# Nanobody mutations against a MalT-like TPR protein

Our target was a MalT-like TPR region domain-containing protein, or possibly one domain of it. Its site was mostly helical, mixing aromatic side chains with acids and amides.

Target sequence: MSTETMDVFHKKTAVTLFNGVWDLMEKETRSQQETDAMIHMAHASRYHWEQAGNALNLSRGEWQISRVYAILGRAEPALYHAHRNLEICLSNEIRDFDLAYAYEALARAYLTAGDGTKYSEYMETAILAAGQIDKEENRTLLENDLNQLKLHAAKLGW

Starting nanobody: QVQLQESGGGLVQPGGSLRLSCAASGFTLSKEVMNWVRQAPGEGREWVSSIGGVVDKPYYADSVKGRFTIARDNVKNTLYLLMDSLKSDDTAVYYCARIRGPGMFDEDDQVSWGQGTQVTVSS

Here is the predicted structure of the unmutated complex.
């Protein structure tokens, strides 16, 4: 199998797994098997990006792993991967939409951890970053996620 | 499985009106940012309008502001695009689309698309 054929395989598999994780994350309830699959697929997607992707792909893979653990209420891995998301963005000069989403991941992970101070800090940073997103369609997507996160925090009394 | 089915396109004279519908299944439309995107013959895809899930805030491309209205019916799980004052430049296939962040709008593999509905504006 040629290097080019392997790259196509890795990229297509990474995308298929990423979309499959999204399908599982959207469910109101998940069986144990679905929860295990969601975790494994998110890490596998990130691994396939490592083989043939670029820094942008890696940052989005880290974002999704962080979101998976936040949904499952597992603060430590949510924080770890949210920080990895931000680190990849900063070290590769990834800005605008993806940088703003890295701050969203940190806000969500700190909310999951019960750290109201850090949640508020990263939420404010994410709101400011969202306001600077060039394309309105991209800004709308992040603003929707931030609004849902604010509603969640409000239910917890924050 | 996610499915998006557009309808309501057709042939219309300049200055006319159309209402496009997009029936969604496999996900809850009210929680998602939903989009209308169009593609004219031989052109790339052009974002037209979005509506946010939680705040229900509409957004429009400059080319359609004041003429198009995006709306949704959460009970019917259906997205709408009300098009008024249609111009020949509006001729395109219109798609409803869902992207789940963080994904780039123009990356096909991360976007759920419908089959599209043709809008033709000609005298």
């Amino acid at each position: 199998m040629s290097t080019e054929t392997m790259d196509v395989f890795h990229k297509k598999t990474a995308v298929t797994l990423f979309n499959g994780v999204w399908d599982l994350m959207e469910k109101e309830t998940r069986s144990q098997q679905e929860t295990d699959a969601m975790i494994h697929m998110a890490h596998a997607s990130r691994y396939h990006w490592e083989q043939a992707g670029n820094a942008l792909n890696l940052s989005r893979g880290e974002w999704q792993i962080s979101r998976v653990y936040a949904i499952l209420g597992r603060a430590e891995p949510a924080l770890y991967h949210a920080h990895r998301n931000l680190e990849i963005c900063l070290s590769n000069e990834i800005r605008d939409f993806d940088l703003a989403y890295a701050y969203e991941a940190l806000a969500r992970a700190y909310l999951t951890a019960g750290d109201g101070t850090k949640y508020s800090e990263y939420m404010e940073t994410a709101i400011l970053a969202a306001g600077q997103i060039d394309k309105e369609e991209n800004r709308t997507l992040l603003e929707n996620d931030l609004n849902q996160l604010k509603l969640h925090a409000a239910k917890l009394g924050w | 499985q996610v499915q998006l089915q557009e309808s309501g396109g057709g042939l219309v004279q300049p200055g006319g009106s159309l209402r496009l519908s997009c029936a969604a299944s496999g996900f809850t439309l009210s929680k998602e940012v939903m989009n209308w995107v169009r593609q004219a013959p031989g052109e790339g895809r052009e974002w037209v309008s979005s509506i946010g899930g939680v705040v229900d805030k509409p957004y429009y491309a400059d080319s359609v502001k004041g003429r198009f209205t995006i709306a949704r019916d959460n009970v019917k799980n259906t997205l709408y695009l009300l098009m008024d004052s249609l111009k020949s430049d509006d001729t395109a296939v219109y798609y409803c689309a869902r992207i789940r962040g963080p994904g780039m709008f123009d990356e096909d593999d991360q976007v759920s698309w419908g089959q599209g509905t043709q809008v033709t504006v000609s005298s």

Numbering runs sequentially along each chain, without an antibody scheme. All structures and binding effects were computed rather than measured. We will compare each mutant with the parent sequence, meaning the best design up to that point.

## M to Y at position 104

Let's begin in the binder's CDR3, where M104 rested against target R60. Tyrosine left the predicted hold on the target about as it was in the parent sequence, so methionine stayed. The ring touched target F18, W49 and R60 and hydrogen-bonded to W49, but these extra contacts brought no evident benefit.

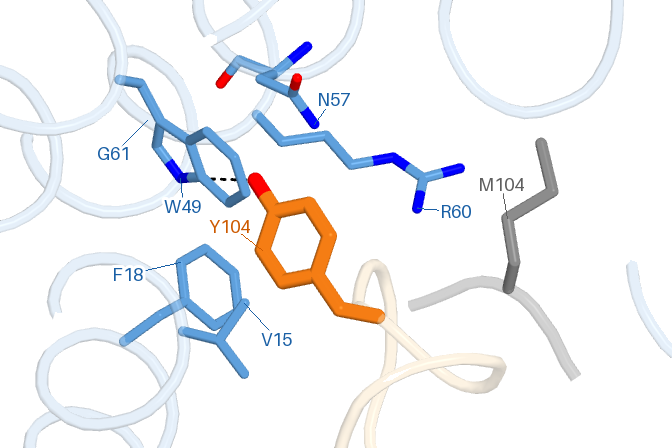
M to Y at position 104 near target F18, W49 and R60, with the old side chain gray, the new one orange and target residues blue. Dashes in these pictures mark polar contacts in a single prediction; only those that persist from model to model count as bonds in the text.

## G to S at position 53

In CDR2, G53 hydrogen-bonded through its backbone to target N144. Serine produced tighter predicted binding than the parent sequence and was carried forward. It kept that bond and added one from its hydroxyl to the same asparagine, which probably outweighed the loss of binder V55's packing against target N147.

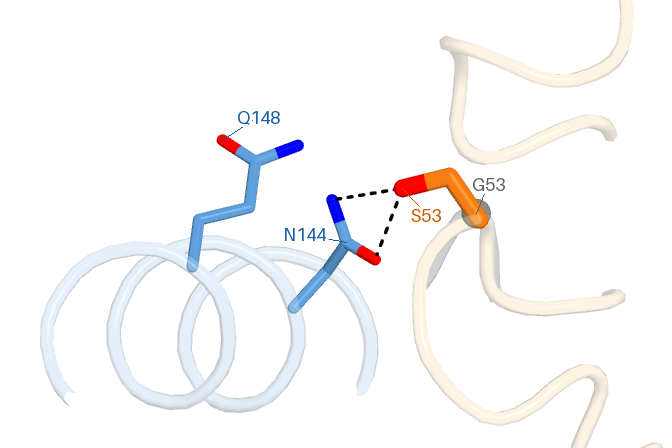
G to S at position 53, with target N144 and Q148.

## R to F at position 100

R100 in CDR3 lay against target W22 and formed salt bridges with D23 and E26. With phenylalanine there, predicted binding went far down against the parent sequence. The mutant could not be placed reliably on the target, presumably because a neutral ring cannot replace a positive charge beside those acids.

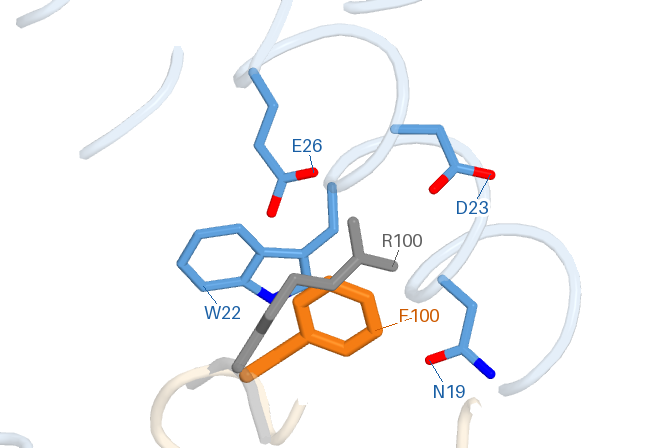
R to F at position 100, with target W22, D23 and E26.

## G to I at position 101

Next door, G101 only grazed target W22, W63, F97 and L141. Isoleucine left the modelled hold looser than the parent sequence's. It packed against all of these and target Y101, but binder P102 lost its own contact with that tyrosine. The bulk may have unseated the loop.

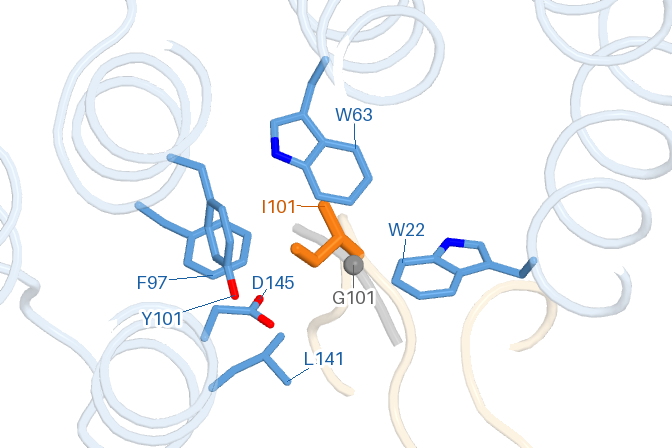
G to I at position 101, with target W22, W63, F97, Y101 and L141.

## F to L at position 105

Further along CDR3, F105 leaned on target E137. Leucine produced tighter predicted binding than the parent sequence and was kept. Yet it merely brushed target N57, and binder P102 lost its backbone hydrogen bond to target R60. The contacts did not explain this gain.

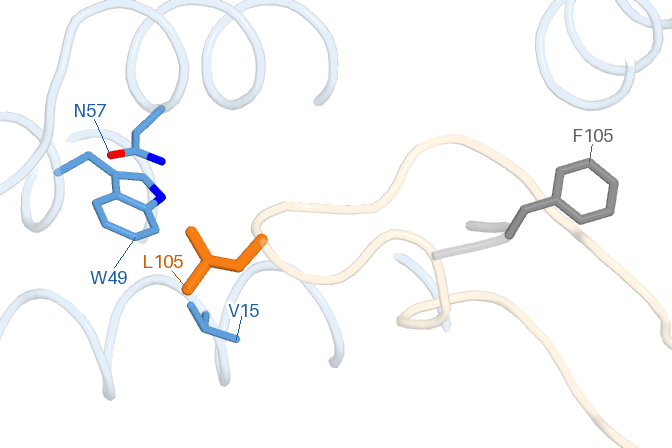
F to L at position 105, with target V15, W49 and N57.

## V to E at position 54

Back in CDR2, V54 sat against target N147 and Q148, its backbone hydrogen-bonded to N144. Glutamate sent computed binding down relative to the parent sequence. It retained only the Q148 contact, while binder Y59 lost its hydrogen bond to target E143 and binder M104 its contact with target W49. A negative charge may have suited this acid-rich helix poorly.

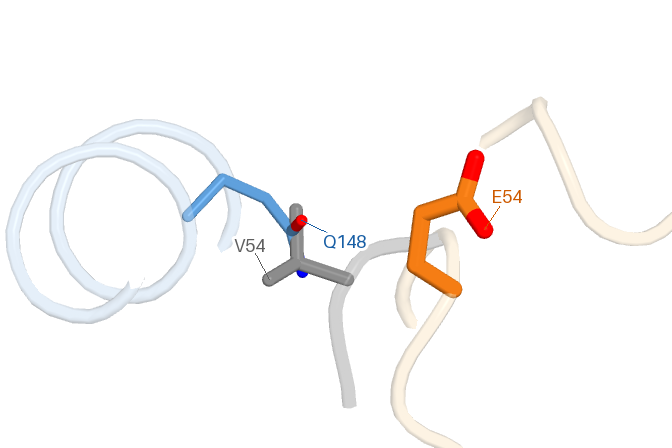
V to E at position 54, with target Q148.

## Q to Y at position 110

Q110 in CDR3 hydrogen-bonded to target N19 and lay against W22. Tyrosine left the predicted grip looser than that of the parent sequence. Both contacts gave way to a faint touch on target E137, suggesting that the ring could not fit where the slimmer amide had.

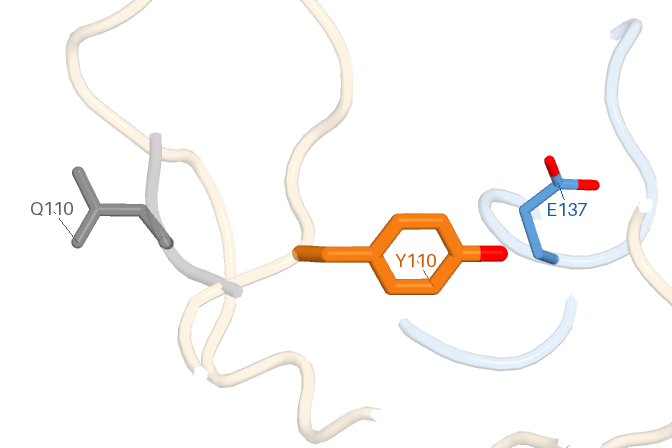
Q to Y at position 110, with target E137.

## P to A at position 102

CDR3's P102 nestled among target W22, W63, F97 and Y101, with a backbone hydrogen bond to W22. Alanine produced looser modelled binding than the parent sequence. Only the contacts with W63 and F97 survived. Proline probably both filled this aromatic pocket and stiffened the loop.

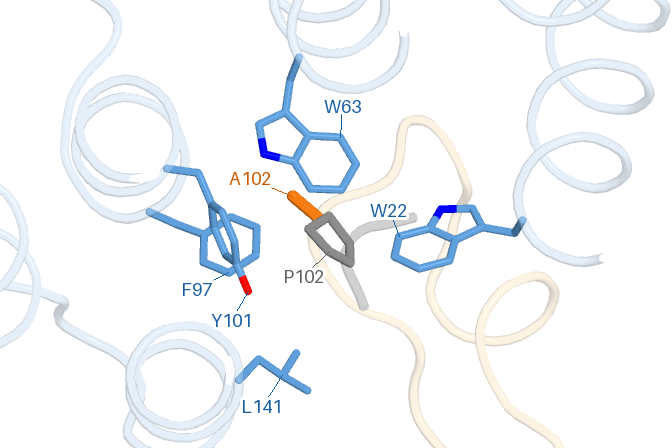
P to A at position 102, with target W22, W63, F97 and Y101.

## V to H at position 55

V55 in CDR2 by now hardly reached target N147. With histidine, predicted binding went up over the parent sequence, and the mutation was retained. The histidine found no stable partner, but binder E107 gained a salt bridge with target R60, so the benefit may have been indirect.

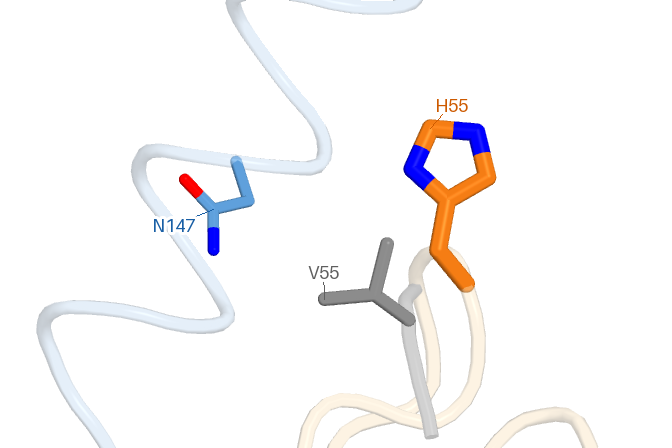
V to H at position 55, with target N147.

## D to G at position 109

D109 in CDR3 made only glancing contact with target N19. Glycine left the computed hold looser than in the parent sequence. It skimmed target V15 and N19, while binder I99 lost its packing against target L141 and binder E107 its bridge to target R60. Perhaps glycine made the loop too flexible.

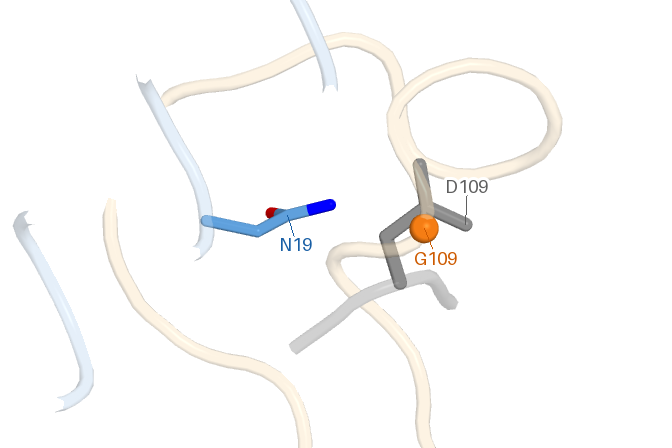
D to G at position 109, with target N19.

## G to R at position 101

At this stage, G101 in CDR3 lightly touched target W22 and L141. Arginine produced far looser predicted binding than the parent sequence. It reached target W22, W63 and Y101, but binder R98 lost its bridge to target E26, and binder I99 and R100 their packing against target L141 and W22, respectively. As with isoleucine, a large side chain seemed to displace its neighbors.

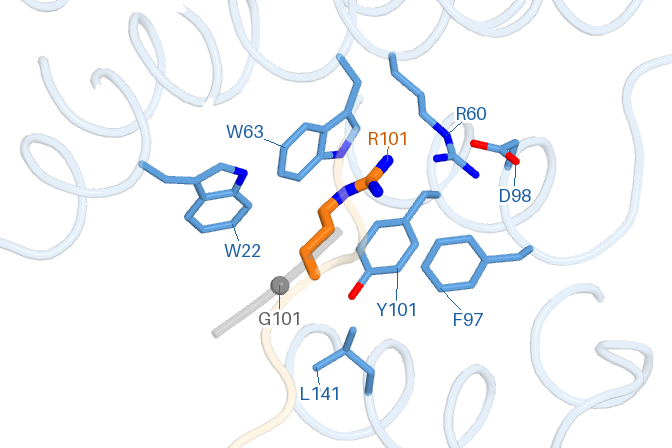
G to R at position 101, with target W22, W63 and Y101.

## Q to Y at position 110, with H55 present

In the binder carrying H55, CDR3's Q110 still hydrogen-bonded to target N19 and rested on W22. Tyrosine took predicted binding down from this parent sequence too. Again it only brushed target E137, and the bridge from binder E107 to target R60 also vanished. Glutamine's contacts apparently mattered in both backgrounds.

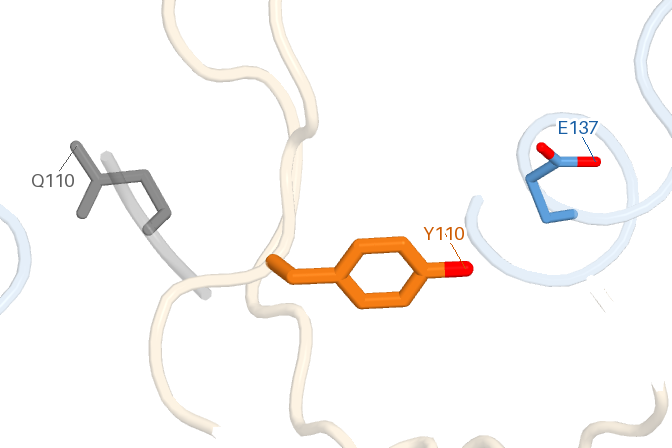
Q to Y at position 110, shown with target E137.

## R to N at position 98

R98, early in CDR3, formed a salt bridge with target E26. Asparagine left the expected hold far looser than the parent sequence's. It scarcely reached E26, although binder P102 gained contact with target R60. The likely cost was arginine's reach and charge beside an acidic patch.

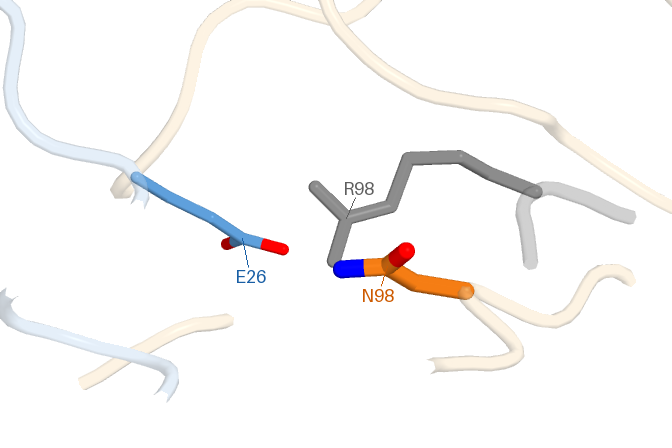
R to N at position 98, with target E26.

## G to Q at position 52

G52 in CDR2 just grazed target N144. Glutamine produced far tighter predicted binding than the parent sequence and was carried forward. It packed against N144 and hydrogen-bonded to the backbone of target T140, plausibly filling a gap along the helix.

Binder G101 also gained a backbone hydrogen bond to target W22, and binder P102 and M104 gained packing against target R60 and N138, respectively. Notice that binder R98 lost its bridge to target E26, so that bridge alone may not explain the arginine's value.

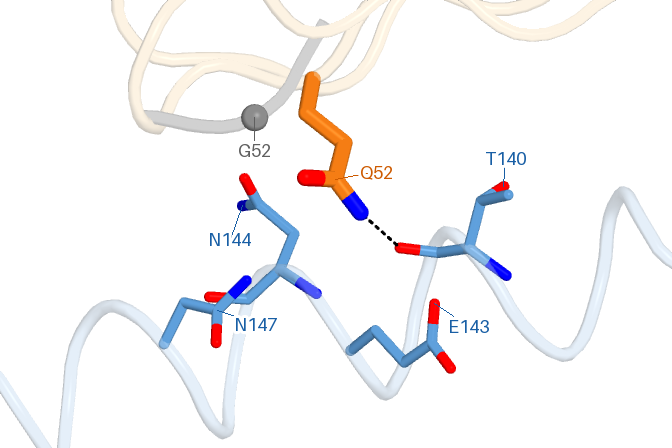
G to Q at position 52, with target T140 and N144.

## E to D at position 32

In CDR1, E32 sat near the like charge of target E26. With aspartate, predicted binding was about flat against the parent sequence, which stayed unchanged. Binder K31 gained a hydrogen bond to the backbone of target E26, but the shorter acid remained close to E26, so any repulsion probably persisted.

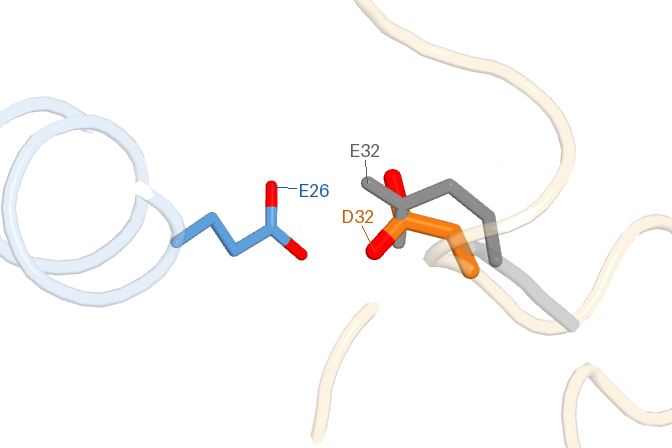
E to D at position 32, with target E26.

## The resulting design and this target's preferences

The best design combined G to Q at position 52, G to S at position 53, V to H at position 55 and F to L at position 105. Its interface was modelled with confidence, and its predicted binding was far better than the starting nanobody's.

Final sequence: QVQLQESGGGLVQPGGSLRLSCAASGFTLSKEVMNWVRQAPGEGREWVSSIQSVHDKPYYADSVKGRFTIARDNVKNTLYLLMDSLKSDDTAVYYCARIRGPGMLDEDDQVSWGQGTQVTVSS

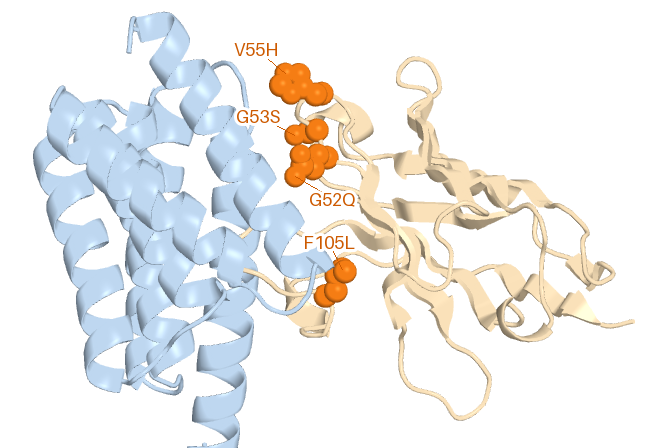
The whole final complex, with the target pale blue, the binder pale orange and side chains that differ from the start as orange spheres.

So what did this target want? In the binder's CDR2, the predictions favored neutral hydrogen-bonding side chains, Q52 and S53, around target N144, with valine over glutamate at 54. They also favored H55 and, in CDR3, L105, for less clear reasons.

Elsewhere in CDR3, they favored arginines at 98 and 100 near the target's acids, a compact G101 and P102 against its aromatic pocket, and the amide of Q110 over tyrosine. The things to avoid, by these predictions, were removing either arginine, adding bulk at 101, trimming the proline and putting glycine at 109. Extra contacts at one position were no bargain when neighboring residues lost theirs along that aromatic pocket.